# Designing a minibinder for a DUF6935 domain

The target is a DUF6935 domain-containing protein from an Erysipelotrichia bacterium, and the binder is an 84-residue helical minibinder. All structures and outcomes here are computed: each effect is read from a structure prediction model's view of the interface, and no experiment has confirmed any of it.

Target: MEKTFTYEKIPQNVEELKALSNLHDEYEVASLVVLVLAAYEHNVEEMINMYDYLNGPSEVSRYQRQFIDDRLKGKEYVARSYFNGTSPENNYTPEIPYSITVRDNPYSYDQEGYVTLFITSSGADSDRKVQLRKKGDQYFLWECYLWPDIRIPVKDDPWA

Starting design: GSLAPSPDDTEEEKLARFERGLEILPAVVRNGLELAKSDRFESSLRALKDIEESAKAVGEPADARDARRTAGYLRQDREEYLRQ

A model of the two together, with the target as the first chain:
Amino acid sequence: MEKTFTYEKIPQNVEELKALSNLHDEYEVASLVVLVLAAYEHNVEEMINMYDYLNGPSEVSRYQRQFIDDRLKGKEYVARSYFNGTSPENNYTPEIPYSITVRDNPYSYDQEGYVTLFITSSGADSDRKVQLRKKGDQYFLWECYLWPDIRIPVKDDPWA
Amino acid sequence: GSLAPSPDDTEEEKLARFERGLEILPAVVRNGLELAKSDRFESSLRALKDIEESAKAVGEPADARDARRTAGYLRQDREEYLRQ
Repeated sequence: MEKTFTYEKIPQNVEELKALSNLHDEYEVASLVVLVLAAYEHNVEEMINMYDYLNGPSEVSRYQRQFIDDRLKGKEYVARSYFNGTSPENNYTPEIPYSITVRDNPYSYDQEGYVTLFITSSGADSDRKVQLRKKGDQYFLWECYLWPDIRIPVKDDPWA
Repeated sequence: GSLAPSPDDTEEEKLARFERGLEILPAVVRNGLELAKSDRFESSLRALKDIEESAKAVGEPADARDARRTAGYLRQDREEYLRQ
């Protein structure tokens, strides 16, 4: 199964993020992880606040904060690569409304209380994943695996 | 001293291993992409496993989870590098 979600804007803070979802649909929550990562290039502190909100009971440690900076600072296109319509050729620049497609596989629900969902990066050869954990009727980010490098934008490639 | 915990460790030895691991972990995180592409990949995974186990031995589950997460990121970076 796959589901596609569209958003008119990147949320600027936790209140705008809360307005987008009640966190009941795990595919929707996975798409929000992409949306929040994309907020990094606009406001790092609000991105961290929104990421913490998606983590729910799990704390975003100082350590995870340093990791996020190390992966996204100067590489903001990594986050944009998860939007449909992006590529190295267009500097991973999505059209608005932003569009994200989330997929499952036969093993997505194998661990009780968890779900693993997959999202394509236009700069990678295989899908990347997020793992969510259920609490009551809501889903929260448990582990995020959207961080590896991707093909650099054509505009930044001296051999392009 | 090894980072790997031992069943024979005293409480003082468990703490010392954990503290040494915490000195190493930030550098592994900052250099994760380079480590994933290098001949130090396997030794980095072993160090992270030892840090995770040392954190468990002293009752620090948050630090154990950070070490385990870092190992997961390193493996994923390696898989991606090998696909290129």

## The site

The target offers a mixed surface. Its helices supply Tyr63, Gln64, Gln66, Phe67, Asp70 and Arg71, its strands supply Arg128, Trp142, Glu143 and Cys144, and loops add Glu59, Ser61, Ser126, Tyr145, Trp147, Pro148 and Asp149. Greasy rings therefore sit close to charged groups of both signs.

The binder meets this surface with two helices. In the starting design, Leu25, Pro26 and Val29 of helix 1 lie against target Tyr63, and Leu33 lies against Arg71. Helix 3 brings Arg65 and Arg69 to Glu143, Tyr73 to the aromatic patch, Asp77 to Arg71, and Glu80 to Arg128. Each design below changes the best design so far.

## Helix 3 near Glu59, and the aromatic patch

The first design carries Ala62Gln. Ala62 sits on helix 3 near the target's Glu59 and Ser61 but makes no steady contact. The substitution is predicted to render the binder much stickier toward the target, and it is carried forward. Gln62 itself only grazes Glu59, while the binder's Arg69 now also rests on Gln64 and Val29 loses its touch on Tyr63. A longer polar side chain plausibly suits this polar edge, but these modest contacts don't account for so large a gain.

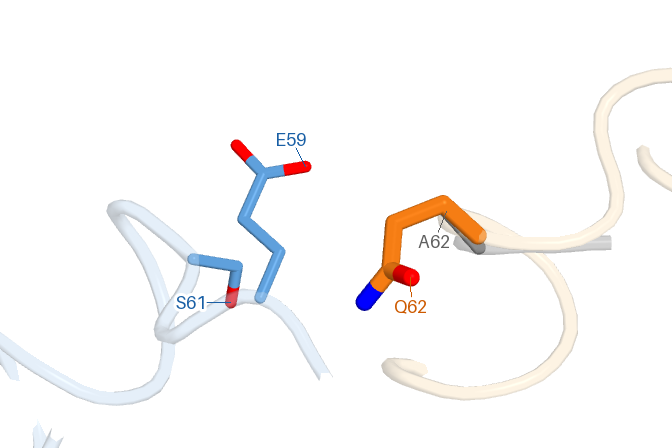
Close-up of Ala62Gln, with the old side chain in gray, the new one in orange, and target residues Glu59 and Ser61 in blue. The close-ups each come from a single predicted structure, whose polar contacts are dashed; the description keeps to bonds found in a majority of the models.

The next design carries Tyr73Met. Tyr73, in the middle of helix 3, lies against target Phe67, Tyr145 and Trp147. With Met73 present, the binder's hold on the target is predicted to loosen greatly, so Tyr73 stays. The model does not place the methionine reliably enough for its contacts to be read. A likely factor is the loss of an aromatic ring among aromatic neighbors.

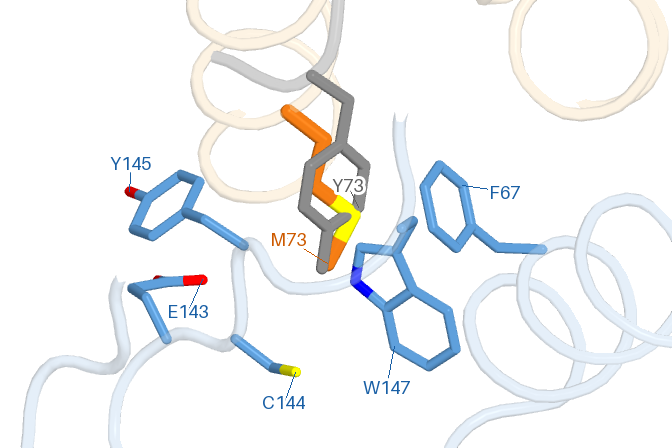
Close-up of Tyr73Met, with target residues Phe67, Glu143, Cys144, Tyr145 and Trp147.

## Helix 1 against Tyr63 and Phe67

This design carries Val29Ile. Val29 faces the target from helix 1 and touches Phe67. The predicted verdict for the variant is stabilizing for binding, a plain gain, and Ile29 joins the best design so far. It reaches Tyr63 and Gln66 as well as Phe67, probably because isoleucine is slightly larger and just as greasy.

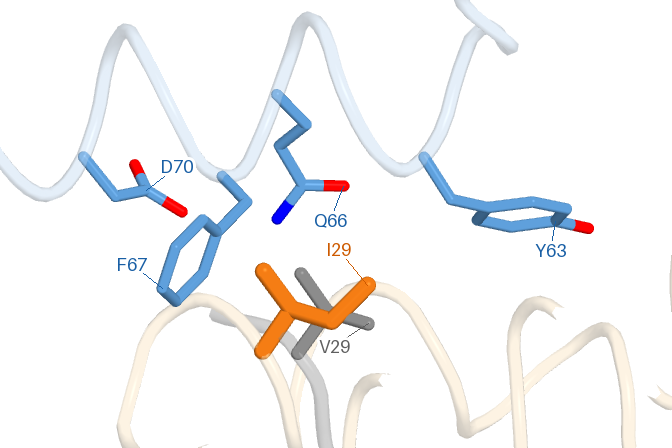
Close-up of Val29Ile, with target residues Tyr63, Gln66, Phe67 and Asp70.

## Helix 3 from Ser61 to Ser126

Three substitutions come together here: Asp63Val, Asp66Thr and Arg83Ile, all on helix 3. Asp63 brushes target Tyr63, Asp66 hydrogen-bonds to Ser61 and lies on Tyr63, and Arg83 lightly touches Ser126. The set is predicted to render the binder less sticky toward the target, and it is dropped. Val63 has no steady contact, Thr66 keeps Tyr63 but not the Ser61 hydrogen bond, and Ile83 still only brushes Ser126. On helix 1, Pro26 loses Tyr63 and Ile29 loses Gln66. The missing hydrogen bond may contribute, though the three changes cannot be separated.

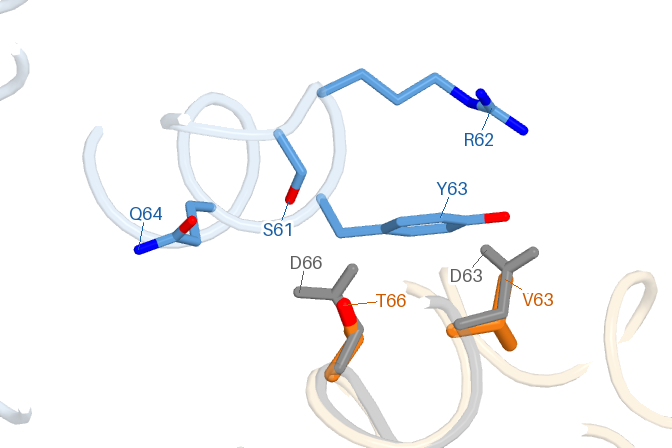
Close-up of Asp66Thr and Asp63Val, with target residues Ser61, Arg62, Tyr63 and Gln64.

Another triple follows on the same helix: Asp66Phe, Tyr73Phe and Asp77Tyr. Asp66 and Tyr73 have the contacts already described, and Asp77 forms a salt bridge with Arg71. Provided all three substitutions are present, the binder's hold is expected to loosen greatly, and none is kept. The whole pose shifts. Phe66 covers Tyr63, Gln64 and Phe67, Phe73 moves to Tyr145 and Pro148, and Tyr77 rests on Pro148. Helix 1 gains contacts through Phe18 and Glu19, but Pro26 lets go of Tyr63 and Gln66, and Ile29 lets go of Tyr63. Losing two acidic side chains probably hurts, but no single change can be blamed.

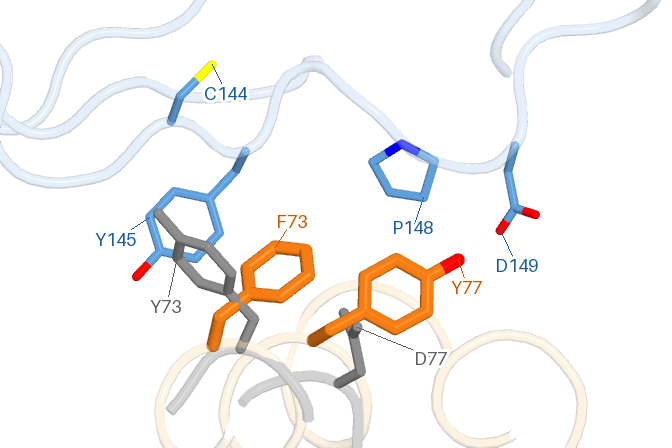
Close-up of Tyr73Phe and Asp77Tyr, the old binder laid onto the new pose, with target residues Cys144, Tyr145, Pro148 and Asp149.

The following design carries Arg65Asn. Arg65 forms a salt bridge with target Glu143, and its side chain also lies on Trp142 and hydrogen-bonds to that residue's backbone. The predicted verdict is strongly destabilizing for binding, so Arg65 remains. Asn65 only skims Ser58 and Trp142. Binder Arg68 picks up a salt bridge with Glu143, while Arg69 loses its packing there. Asparagine is shorter and uncharged, so it likely cannot replace what arginine provides.

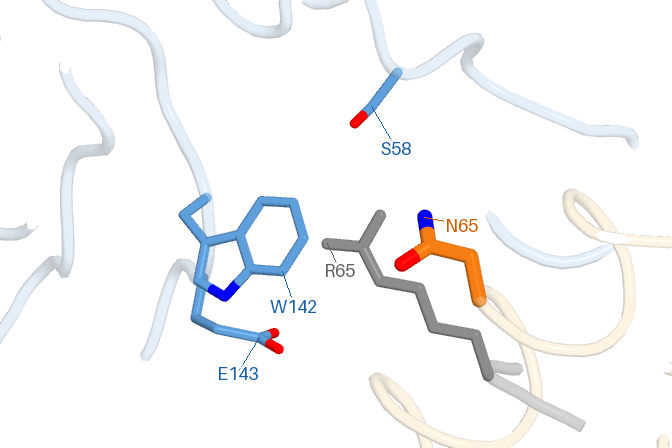
Close-up of Arg65Asn, with target residues Ser58, Trp142 and Glu143.

Position 73 returns with Tyr73Ile, again starting from a tyrosine against Phe67, Tyr145 and Trp147. Isoleucine is predicted to render the binder far less sticky toward the target, and the tyrosine is retained. Yet Ile73 touches the same three residues, so the contacts alone do not explain the drop. The missing aromatic ring is a reasonable suspect.

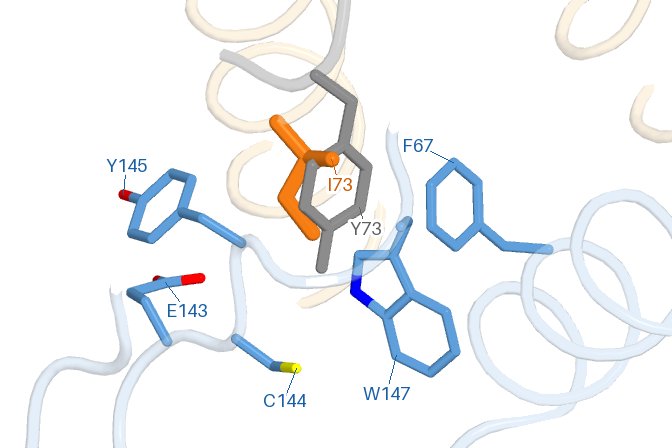
Close-up of Tyr73Ile, with target residues Phe67, Glu143, Cys144, Tyr145 and Trp147.

## Helix 1 beside Gln66, with helix 3 opposite

This design combines Pro26Gln and Ile29Ser on helix 1 with Asp77Gln on helix 3. Pro26 covers Tyr63 and makes a backbone hydrogen bond to Gln66, Ile29 touches Tyr63, Gln66 and Phe67, and Asp77 holds Arg71 by a salt bridge. With the three in place, the hold on the target is predicted to loosen greatly, and the set is left out. Gln26 merely grazes Tyr63. Ser29 gains hydrogen bonds to Tyr63 and Arg71 but no longer reaches Phe67, and Gln77 turns to Pro148 and the backbone of Asp149. Swapping a greasy side chain for a small polar one at 29 may cost more than the new hydrogen bonds return, though the effects are not isolated.

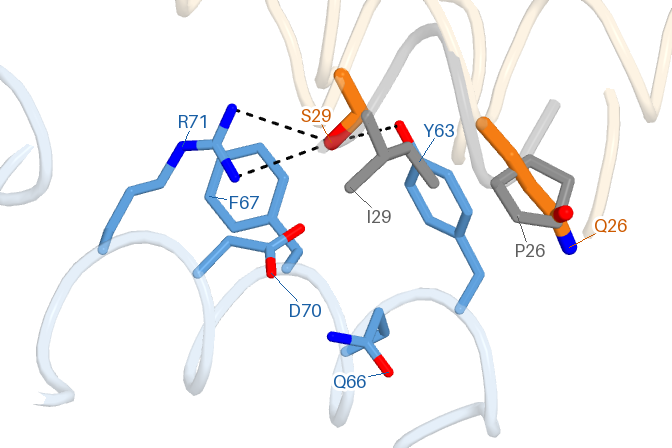
Close-up of Ile29Ser and Pro26Gln, with target residues Tyr63, Gln66, Phe67, Asp70 and Arg71.

The next design joins Phe18Leu and Pro26Ser on helix 1 to Thr70Asn on helix 3. Phe18 and Thr70 have no steady target contact, while Pro26 has the Tyr63 and Gln66 contacts just described. The predicted verdict for this triple variant is stabilizing for binding, a plain gain, and all three substitutions are carried forward. Ser26 hydrogen-bonds to Gln66 through its side chain, Asn70 brushes Phe67, and Leu18 remains without a steady contact. Tyr73 gains hydrogen bonds to Trp147 and to the backbone of Cys144. A polar side chain at 26 plausibly suits Gln66, but the gain belongs to the set.

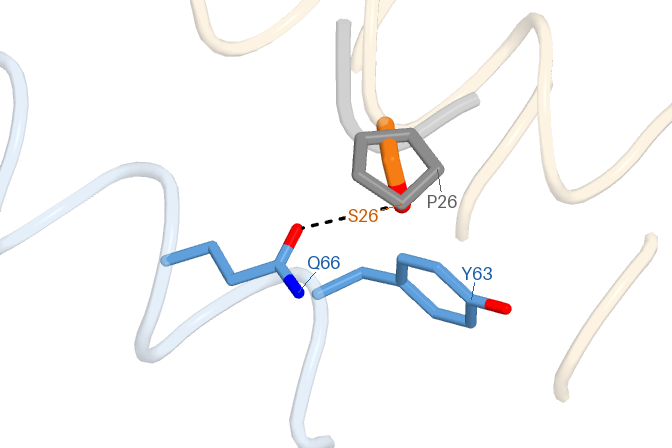
Close-up of Pro26Ser, with target residues Tyr63 and Gln66.

## Around Phe67, Arg71 and Pro148

This design carries Asn70Met. Asn70, on helix 3, just brushes target Phe67. The substitution is predicted to render the binder no more or less sticky toward the target, and Asn70 stays. Met70 does rest on Phe67, as its greasier side chain would suggest, but the added contact brings no expected benefit.

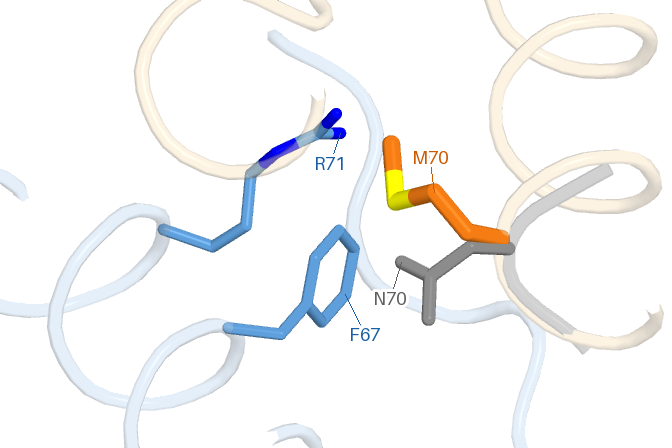
Close-up of Asn70Met, with target residues Phe67 and Arg71.

Next come Ser26Ala and Leu33Pro on helix 1, with Asn70Thr on helix 3. Ser26 hydrogen-bonds to Gln66, Leu33 lies on Arg71 and Asp149, and Asn70 brushes Phe67. With this trio present, the binder's hold is predicted to stay about the same, and the trio is not adopted. Ala26 still reaches Gln66 through its backbone, Pro33 keeps only Arg71, and Thr70 has no steady contact. Ile29 gains a backbone hydrogen bond to Arg71 while Asp77 loses its salt bridge there, so gains and losses may offset each other.

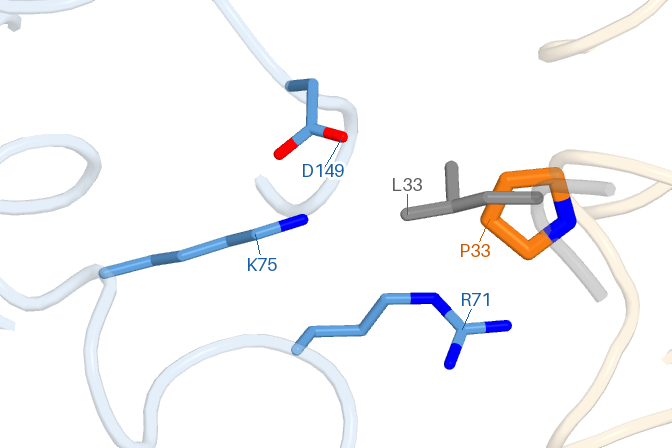
Close-up of Leu33Pro, with target residues Arg71, Lys75 and Asp149.

The next design carries Gln76Val. Gln76, on helix 3, lies on Tyr145 and Pro148, and its side chain hydrogen-bonds to the backbone of Tyr145. The predicted verdict is neutral for binding, and Gln76 is kept. Val76 still covers both residues but cannot make that hydrogen bond, and Tyr73 loses its own to Trp147 and the Cys144 backbone. The preserved greasy contact may compensate.

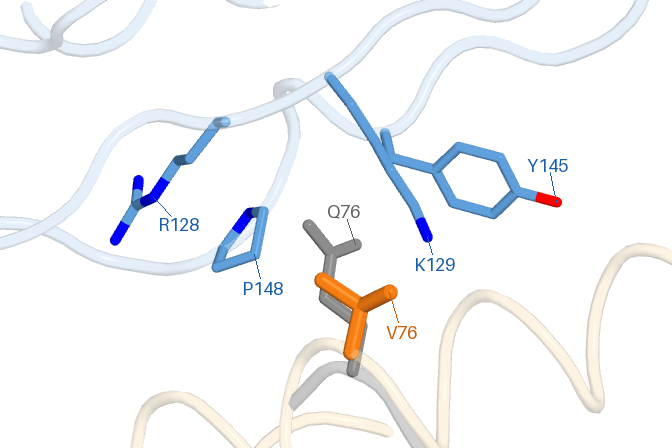
Close-up of Gln76Val, with target residues Arg128, Lys129, Tyr145 and Pro148.

Farther along helix 3, this design carries Glu80Asp. Glu80 forms a salt bridge with target Arg128 and rests on Pro148. Aspartate is expected to leave the binder about as sticky as before, and glutamate stays. Asp80 keeps the salt bridge but loses Pro148. The retained negative charge probably matters more than the length.

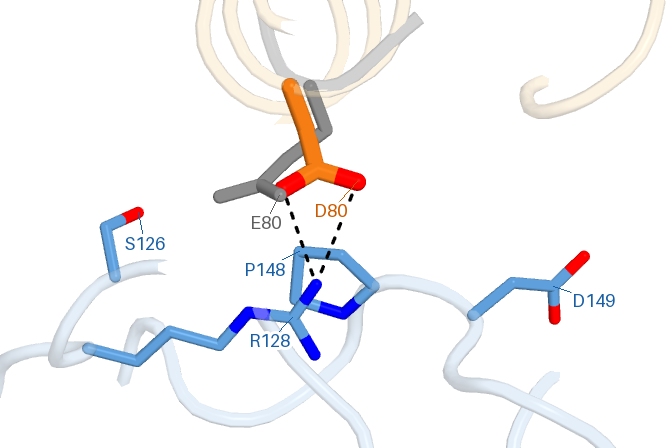
Close-up of Glu80Asp, with target residues Ser126, Arg128, Pro148 and Asp149.

## Charge and grease at the Tyr63 edge

This design places three glutamates: Leu15Glu and Ser26Glu on helix 1, and Gln62Glu on helix 3. Leu15 has no steady contact, Ser26 hydrogen-bonds to Gln66, and Gln62 grazes Glu59, Ser61 and Gln64. Provided all three are present, the predicted hold stays about level, and they are not carried forward. Glu26 gains a salt bridge with Arg62 and covers Tyr63 and Gln66, Glu15 remains free, and Glu62 sits near the like-charged Glu59. Glu80 gains a hydrogen bond to Ser126, while Tyr73 loses the one to the Cys144 backbone. Attraction at 26 and repulsion at 62 might cancel.

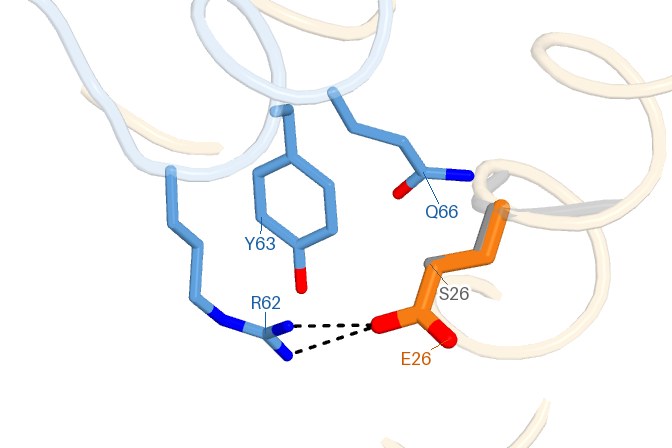
Close-up of Ser26Glu, with target residues Arg62, Tyr63 and Gln66.

The next set is Ser26Leu on helix 1 with Asp66Leu and Glu80Asp on helix 3. Ser26 hydrogen-bonds to Gln66, Asp66 bonds to Ser61 and lies on Tyr63, and Glu80 pairs with Arg128 beside Pro148. The predicted verdict is destabilizing for binding, and the set is set aside. Leu26 covers Tyr63 and Gln66, Leu66 keeps only Tyr63, and Asp80 retains both its contacts. Elsewhere Leu22 loses Tyr63 and Arg69 loses its packing on Gln64, while Tyr73 trades the Cys144 backbone for Gln64. Since Glu80Asp alone is predicted neutral, suspicion falls on the two leucines, which cannot make the lost side-chain hydrogen bonds.

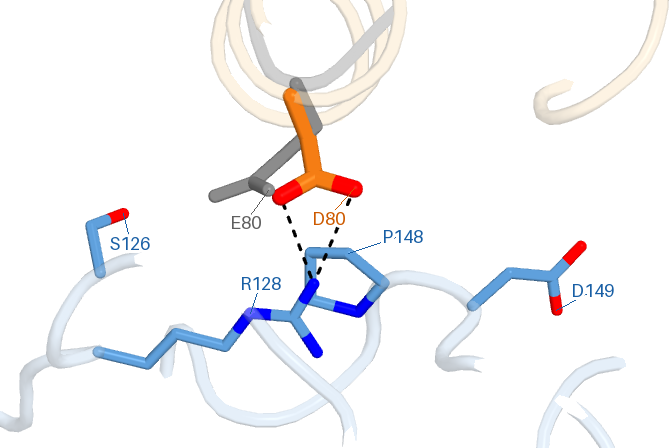
Close-up of Glu80Asp, with target residues Ser126, Arg128, Pro148 and Asp149.

Position 62 is changed alone in Gln62Arg, where the glutamine grazes Glu59, Ser61 and Gln64. Arginine is predicted to render the binder neither more nor less sticky, and Gln62 stays. Arg62 forms a salt bridge with Glu59, as opposite charges allow, and Glu80 gains a hydrogen bond to Ser126. Arg69 loses its hydrogen bond to Gln64, which may offset these gains.

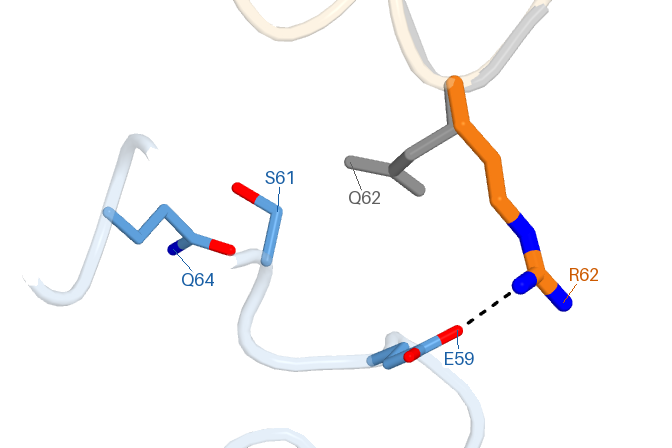
Close-up of Gln62Arg, with target residues Glu59, Ser61 and Gln64.

Back on helix 1, this design carries Leu33Val, replacing a leucine that lies on Arg71 and Asp149. With valine present, the hold on the target is predicted to remain about the same, and Leu33 is kept. The smaller Val33 only skims both residues, so this contact seems to carry little weight.

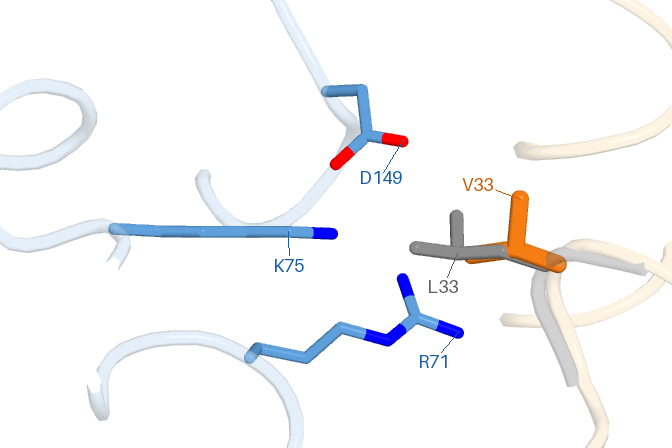
Close-up of Leu33Val, with target residues Arg71, Lys75 and Asp149.

The next design carries Gln62Glu alone, again from a glutamine that grazes Glu59, Ser61 and Gln64. The predicted verdict is neutral for binding, and glutamine remains. Glu62 has no steady contact, perhaps because Glu59 carries the same charge, and Arg69 loses its hydrogen bond to Gln64.

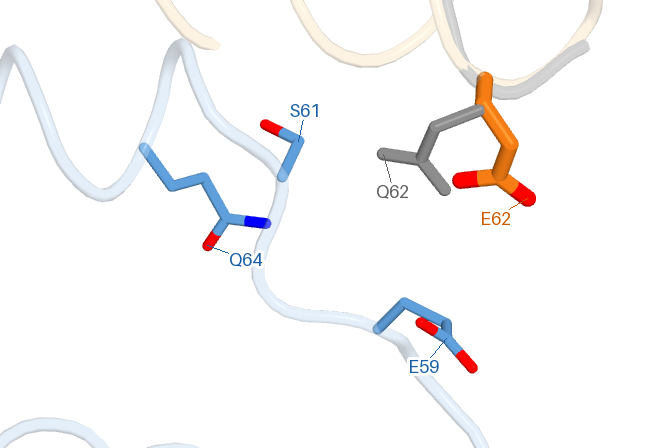
Close-up of Gln62Glu, with target residues Glu59, Ser61 and Gln64.

The overall best is the design that introduces Phe18Leu, Pro26Ser and Thr70Asn on top of Ala62Gln and Val29Ile. It is predicted to bind far better than the starting design.

Final design: GSLAPSPDDTEEEKLARLERGLEILSAVIRNGLELAKSDRFESSLRALKDIEESAKAVGEPQDARDARRNAGYLRQDREEYLRQ

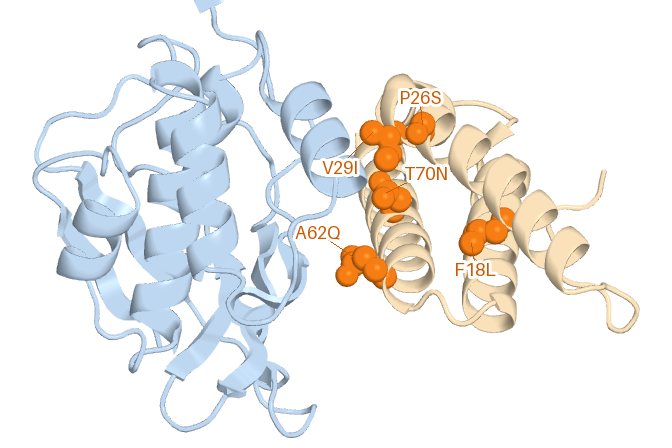
The whole final complex, with the target in pale blue, the binder in pale orange, and side chains that differ from the start as orange spheres.

## What this target wants from a binder

The predictions favor an aromatic anchor on helix 3 where the target gathers Phe67, Tyr145 and Trp147. Tyrosine at 73 is the clearest requirement, since methionine and isoleucine each cost a great deal alone. Phenylalanine is tested only within a poor set, so the value of the hydroxyl remains open.

Beside that anchor, position 65 needs a long, positively charged side chain for Glu143 and Trp142; asparagine there is predicted to be very costly. An acid at 66, facing Ser61 and Tyr63, looks worth keeping, because all three sets that replace it fare worse, though none isolates it. The same caution applies to Asp77 opposite Arg71: both sets that replace it do much worse, yet a neutral set also loses its salt bridge. At 80, either acid serves against Arg128.

On helix 1, position 29 favors a greasy side chain that fills the space by Tyr63 and Phe67, with isoleucine better than valine. Position 26 tolerates serine, and alanine and glutamate appear in neutral sets, while glutamine and leucine appear only in poor ones.

Other positions are more forgiving. Gln62 is much better than alanine, but arginine and glutamate do about as well as glutamine. Changes at 33, 70 and 76 are also predicted to matter little. What to avoid is stripping the ring from 73 or the charge from 65, and assuming that an extra contact or salt bridge must improve binding.